# Substitutions in a minibinder against a Gemmatimonadota response regulator

The target is a response regulator from Gemmatimonadota, possibly a single domain of it.

Target sequence: MAFSPPPPAEAPSYPSLADRPRQARVPRISPVRTDEHPDPSRAPLVLIAEDHEDSRDALRTLLDAFGYRVVEACNGRQAVELARAERPDLILMDMMMPQVDGFQATREIRSIESLHGVPIVALTAMEGARDRVMQAGCDDMVPKPLDVRAFLDRVRVWTTPGRAT

Starting minibinder: SESSEEVQFIVMEIIRKIVRLKKKYKKTGKLDKEEIKEIIKKIEKLLKRLSDDENEDLRRVLRKLLRKLKKILAKVEEQ

The predicted pose of the binder on its target:
Amino acid sequence: MAFSPPPPAEAPSYPSLADRPRQARVPRISPVRTDEHPDPSRAPLVLIAEDHEDSRDALRTLLDAFGYRVVEACNGRQAVELARAERPDLILMDMMMPQVDGFQATREIRSIESLHGVPIVALTAMEGARDRVMQAGCDDMVPKPLDVRAFLDRVRVWTTPGRAT
Amino acid sequence: SESSEEVQFIVMEIIRKIVRLKKKYKKTGKLDKEEIKEIIKKIEKLLKRLSDDENEDLRRVLRKLLRKLKKILAKVEEQ
Repeated sequence: MAFSPPPPAEAPSYPSLADRPRQARVPRISPVRTDEHPDPSRAPLVLIAEDHEDSRDALRTLLDAFGYRVVEACNGRQAVELARAERPDLILMDMMMPQVDGFQATREIRSIESLHGVPIVALTAMEGARDRVMQAGCDDMVPKPLDVRAFLDRVRVWTTPGRAT
Repeated sequence: SESSEEVQFIVMEIIRKIVRLKKKYKKTGKLDKEEIKEIIKKIEKLLKRLSDDENEDLRRVLRKLLRKLKKILAKVEEQ
């Protein structure tokens, strides 16, 4: 078990990405890229935080086929640890994980200054969750069960270079 | 639409079969040639249904999976 530094003695205020200029990042809808042989060393790195193994395996299979590198977390604690260690280009966060759930993991990641710019896309079955998900610091939401086309489109939007519109 | 939902269902069936194939290989070190052929046939059938431009992202994913499976099948058949 790794030792953690002690928390600050003061009651910290955690500005969320929702409190920053909200137009700084706007998803761009773009044509499908046709690069069949991407350089794997330059492929975007996607962190999957999902506690169900079969769901995690399916997500990895889809993303690998779409041309991404993948790291996997099976709970919110691992998600925070791997986000810090790997500095991914996108985090896909299941919001309803046991122990450290996705909401808590998102807030913790947003408290890490070096990770403020990393997009976090929530995966959730919760109806009416959009406001809550965005309040926690997520940048987008994809409902479960996943529509594969919508899912791939959302991932492409958040991982495509030059997507400020 | 109804055809969109059917396509989604078929894609997820294909993905689940690939995941199962990977798990069996991890556990046993062996790849079932007939199971690989079955998955290839399902992908080829779905690609024929998706021949228009509407599904380009999905077709790209399916073509990549197909290429990988055909390479694996060729290696299994060489031995």

All structures here come from models, and every effect on binding is predicted from them rather than measured.

## p.Leu65Ala

What does shortening Leu65, in the binder's third helix, do?

Result: It is expected to hurt badly. Leucine rests against target Ala65, while alanine makes no lasting contact, probably because it cannot span the gap. The baseline remains the starting design.

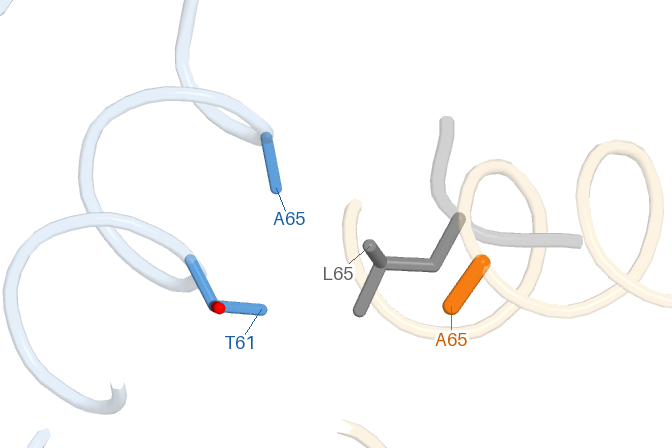
Binder p.Leu65Ala near target Thr61 and Ala65, with the old side chain gray, the new one orange and target residues blue. Only one of the repeated predictions is pictured each time, with dashes for its possible hydrogen bonds; the text goes by what most predictions agree on, which may be fewer bonds.

## p.Val11Ile + p.Lys22Tyr

How do two bulkier residues fare in the first helix?

Result: This candidate is expected to be a weaker binder. Binder Val11 packs against target Val148 and binder Lys22 hydrogen-bonds to target Thr61, but their replacements only graze those partners, and the binder shifts. Either substitution could be responsible, and neither is kept.

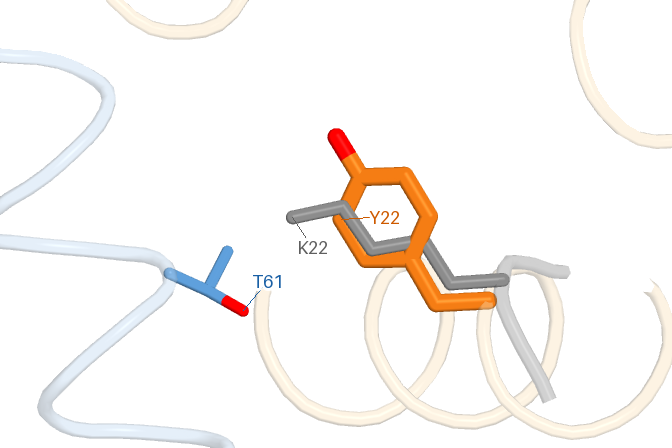
Binder p.Lys22Tyr beside target Thr61.

## p.Leu58Val + p.Arg67Glu

What about a shorter side chain and a charge reversal in the third helix?

Result: The pair is expected to hurt considerably and is dropped. Valine hardly reaches target Arg149, which binder Leu58 lies against, and binder Asn55 loses its hydrogen bond to that arginine. Binder position 67 has no stable target contact either way, though a role for its charge cannot be excluded.

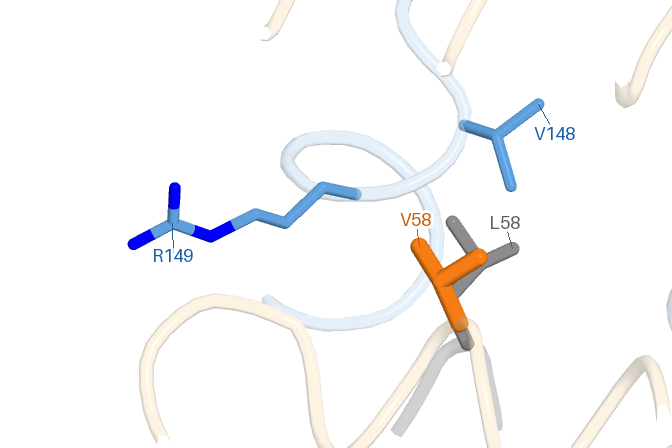
Binder p.Leu58Val near target Val148 and Arg149.

## p.Ser4Asp + p.Arg60Ile

What happens with an acid early in the first helix and a hydrophobic residue in the third?

Result: A much stronger binder is expected. Binder Ser4 hydrogen-bonds to target Arg149, whereas aspartate nestles against it and forms a salt bridge. Isoleucine keeps the contact that binder Arg60 makes with target Phe66, and plausibly suits the nonpolar ring better. Their shares of the gain are unknown, and both enter the baseline.

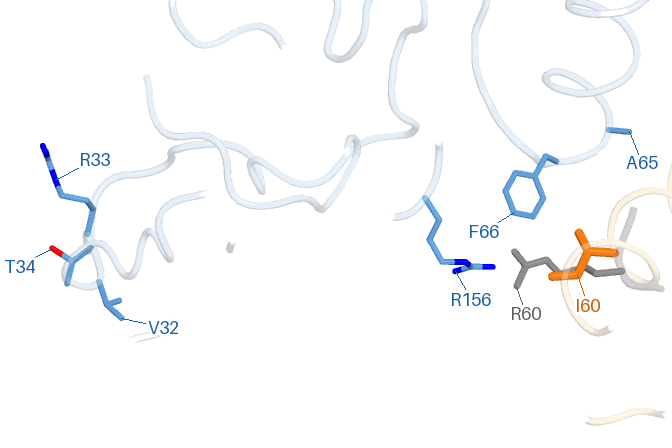
Binder p.Arg60Ile with nearby target residues, including Ala65, Phe66 and Arg156.

## p.Asn55Gly + p.Ile60Trp

How does the binder take a loop glycine and a large ring in its third helix?

Result: Together they are expected to hurt severely. Glycine lacks the side chain with which binder Asn55 hydrogen-bonds to target Arg149. Tryptophan still meets target Phe66, but the binder moves and its Asp57 loses contact with target Phe66 and Leu152. Loop flexibility or added bulk could be the cause, and both substitutions are discarded.

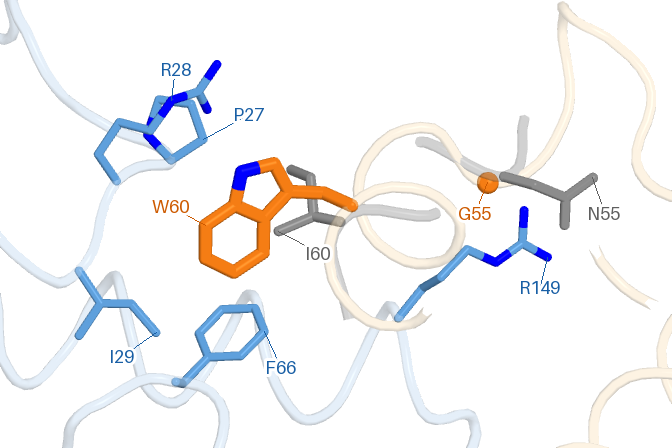
Binder p.Ile60Trp and p.Asn55Gly with target residues including Phe66 and Arg149, the old binder overlaid on the new pose.

## p.Val61Thr

Does swapping a methyl for a hydroxyl in the third helix matter?

Result: This candidate is expected to be a far weaker binder and is set aside. Binder Val61 sits against target Ala65, Phe66 and Leu152, whereas the threonine version cannot be placed reliably. The two residues have similar shapes, so the likely problem is a polar group on a greasy patch.

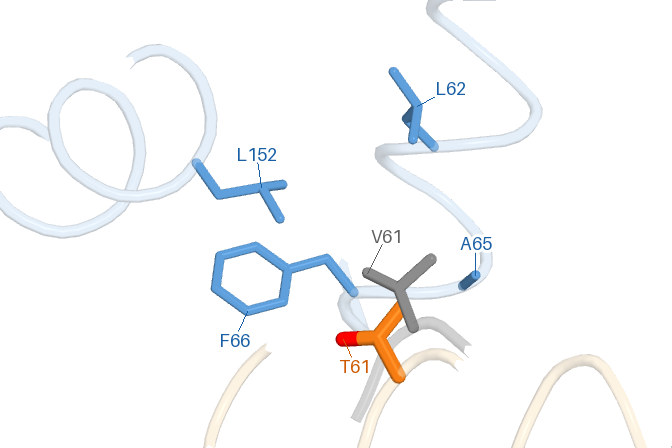
Binder p.Val61Thr overlaid on the earlier pose, near target Leu62, Ala65, Phe66 and Leu152.

## p.Gln8Asn + p.Ile18Val

What follows from trimming a carbon from each of two first-helix residues?

Result: Little change in binding is expected, so the baseline stands. Binder Gln8 hydrogen-bonds to the backbone of target Val148, and asparagine also engages that of target Leu146. Meanwhile, valine gives up binder Ile18's faint contact with target Thr61, and binder Lys22 loses its bond to that threonine. Gains and losses may cancel.

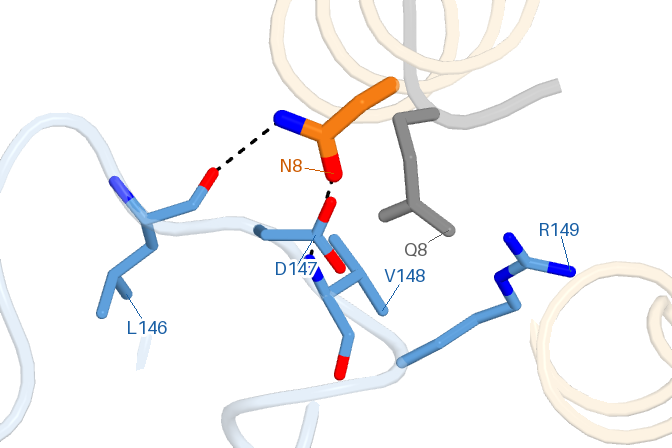
Binder p.Gln8Asn beside target Leu146, Asp147, Val148 and Arg149.

## p.Ile60Val

What does a smaller branched residue do at binder position 60?

Result: It is expected to neither help nor hurt. Valine touches target Phe66 as isoleucine does, suggesting that the extra carbon adds little. The baseline keeps isoleucine.

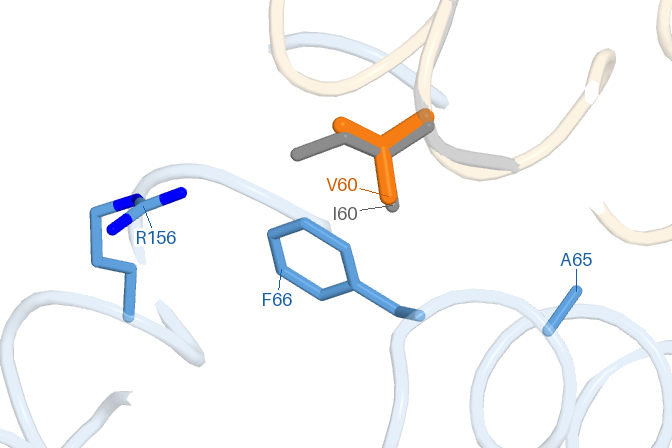
Binder p.Ile60Val near target Ala65, Phe66 and Arg156.

## p.Lys64Leu

How does leucine compare with lysine at this third-helix position?

Result: A much weaker binder is expected, so lysine stays. Binder Lys64 lies along target Ala65, but leucine only brushes it. The binder repositions, and its Ile60 leaves target Phe66. Lysine's long, flexible chain may fit this surface better than a branched one.

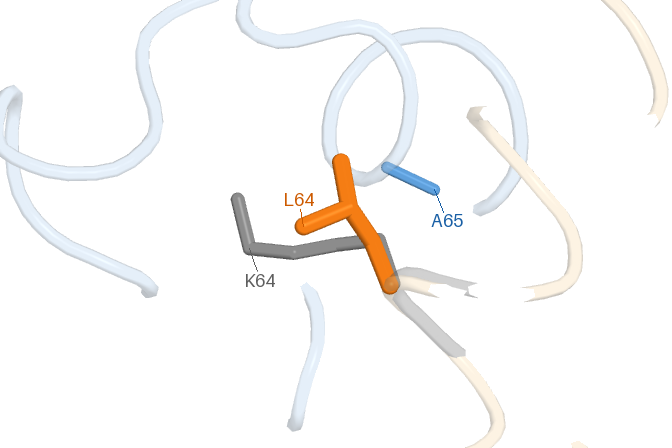
Binder p.Lys64Leu beside target Ala65, with the old binder overlaid on the new pose.

## p.Lys22Glu

What does reversing the charge at binder position 22 do?

Result: The reversal is expected to hurt greatly and is not kept. Glutamate retains the hydrogen bond to target Thr61 and adds a salt bridge to target Arg60. However, the binder shifts, bringing its Lys68 near that arginine's like charge and costing its Asp57 the contact with target Phe66. The new bridge may come at the expense of the wider fit.

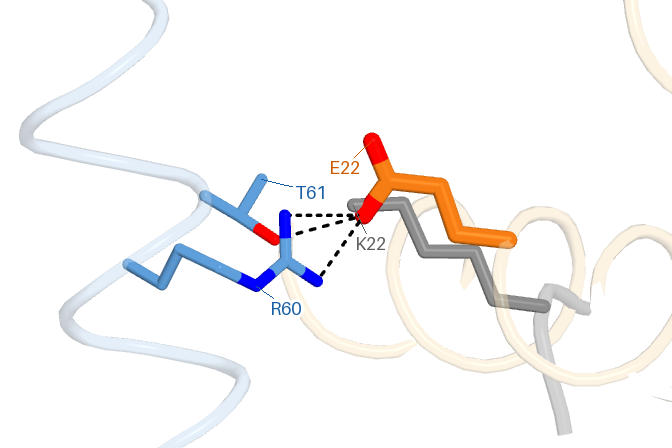
Binder p.Lys22Glu beside target Arg60 and Thr61.

## p.Gln8Asn

How does asparagine at binder position 8 fare alone?

Result: It is expected to help, and it joins the baseline. Like glutamine, it lies against target Asp147, but it hydrogen-bonds to the backbone of target Leu146 as well as Val148. The shorter amide seems better placed for that backbone. This also suggests that p.Ile18Val offset the benefit earlier.

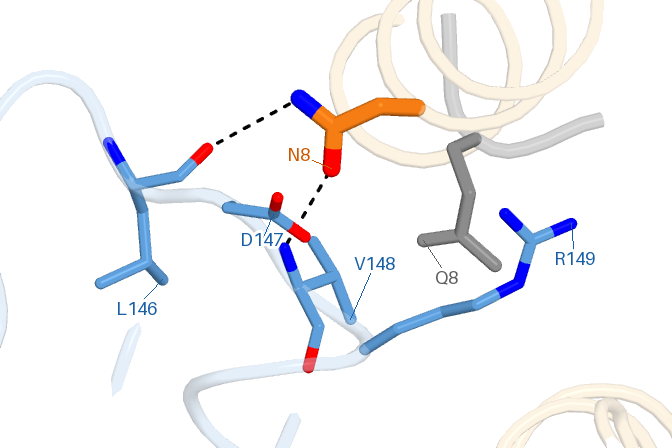
Binder p.Gln8Asn with target Leu146, Asp147, Val148 and Arg149.

## p.Asn8Leu + p.Leu58Met

What about leucine in the first helix and methionine in the third?

Result: This candidate is expected to be a far weaker binder, and the baseline holds. No trustworthy binding arrangement emerges. Leucine's side chain cannot make binder Asn8's hydrogen bonds to the target backbone, and methionine may disturb the fit of binder position 58 against target Arg149. Their effects cannot be separated.

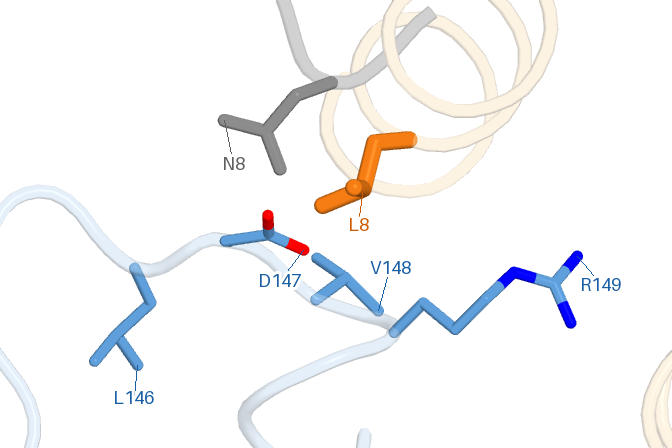
Binder p.Asn8Leu near target Leu146, Asp147, Val148 and Arg149.

## p.Glu54His

What does histidine do in the loop before the binder's third helix?

Result: Binding is expected to stay about the same. Binder Glu54 only skims target Arg149, while histidine settles against it. The closer contact brings no evident benefit and is not carried forward.

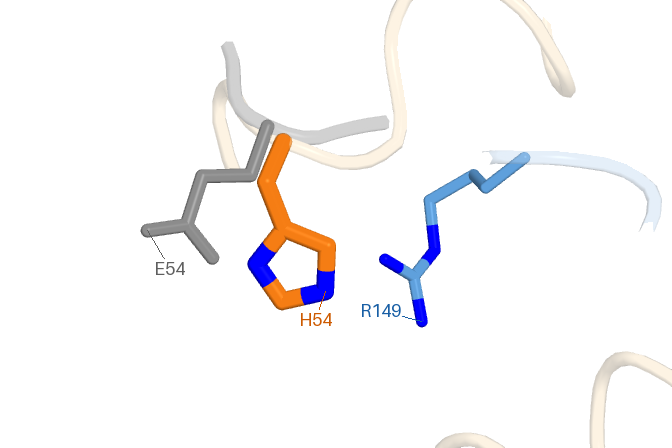
Binder p.Glu54His beside target Arg149.

## p.Ile15Ala + p.Lys22Ile

How do two nonpolar replacements along the first helix fare?

Result: They are expected to hurt substantially. Alanine keeps binder Ile15's contacts with target Ala58 and Leu62 and adds target Thr61, but isoleucine loses binder Lys22's bond to that threonine. The binder shifts, breaking salt bridges from its Asp4 to target Arg149 and from its Lys23 to target Asp54. Either substitution could drive this, and both are dropped.

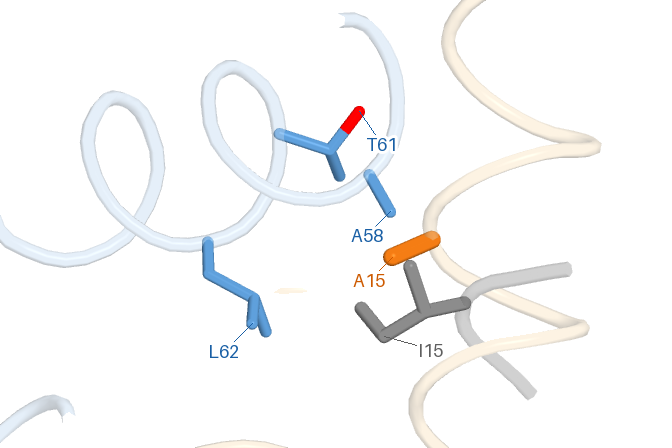
Binder p.Ile15Ala near target Ala58, Thr61 and Leu62.

## p.Leu58Phe

What does an aromatic ring do at binder position 58?

Result: A weaker binder is expected, so leucine remains. Phenylalanine also rests on target Arg149, but the binder moves and its Asn55 loses the hydrogen bond to that residue. Together with the valine and methionine candidates, this hints that leucine's particular shape matters.

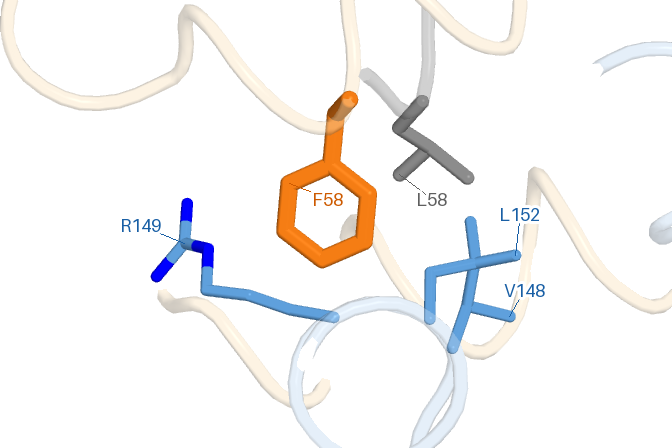
Binder p.Leu58Phe near target Val148, Arg149 and Leu152.

## p.Lys22Phe

And what does the same ring do at binder position 22?

Result: It is expected to hurt and is not adopted. Phenylalanine cannot make lysine's hydrogen bond to target Thr61 and finds no lasting partner as the binder shifts. Since glutamate keeps that bond and still fares poorly, lysine's charge or reach probably matters too.

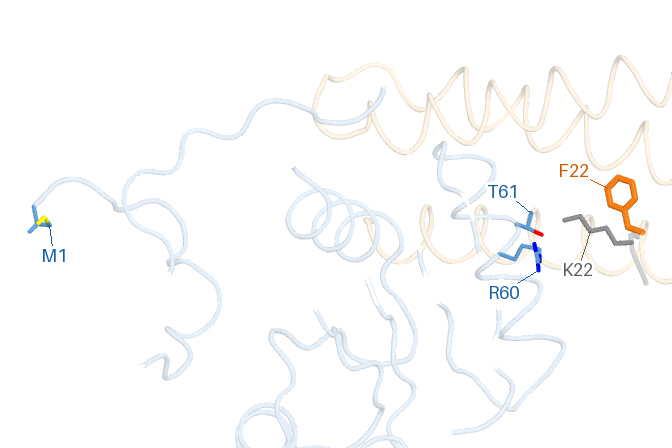
Binder p.Lys22Phe near target Met1, Arg60 and Thr61.

## The final design

The best design carries p.Ser4Asp + p.Gln8Asn + p.Arg60Ile. Its interface is modelled with confidence, and it is expected to be a much stronger binder than the starting design.

Final sequence: SESDEEVNFIVMEIIRKIVRLKKKYKKTGKLDKEEIKEIIKKIEKLLKRLSDDENEDLRIVLRKLLRKLKKILAKVEEQ

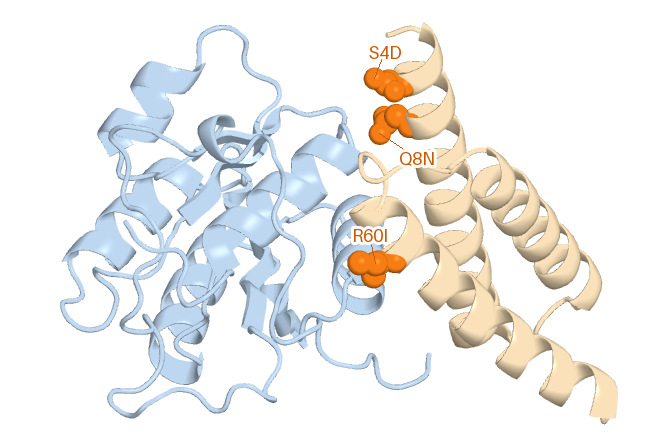
The final complex, with the target pale blue, the binder pale orange and the substituted side chains as orange spheres.

## What this target wants

Around target Arg149, the predictions favor an acid at binder position 4, a hydrogen-bonding asparagine at 55 and leucine at 58, though the evidence for 4 and 55 comes from paired substitutions. Asparagine at binder position 8 suits the backbone of target Leu146 and Val148.

For the patch formed by target Ala65, Phe66 and Leu152, they favor aliphatic binder residues: isoleucine or valine at 60, valine at 61 and leucine at 65, with Lys64 alongside. Binder Lys22 is preferred opposite target Thr61. The modelled interface also retains nonpolar contacts from binder Val11, Met12 and Ile15, and salt bridges from binder Lys23, Asp57 and Lys68.

The predictions argue against a hydroxyl at binder position 61, alanine at 65, leucine at 64, an aromatic ring at 58 and any of the tested replacements for Lys22. They give little reason to add a contact if it disturbs the rest of the fit.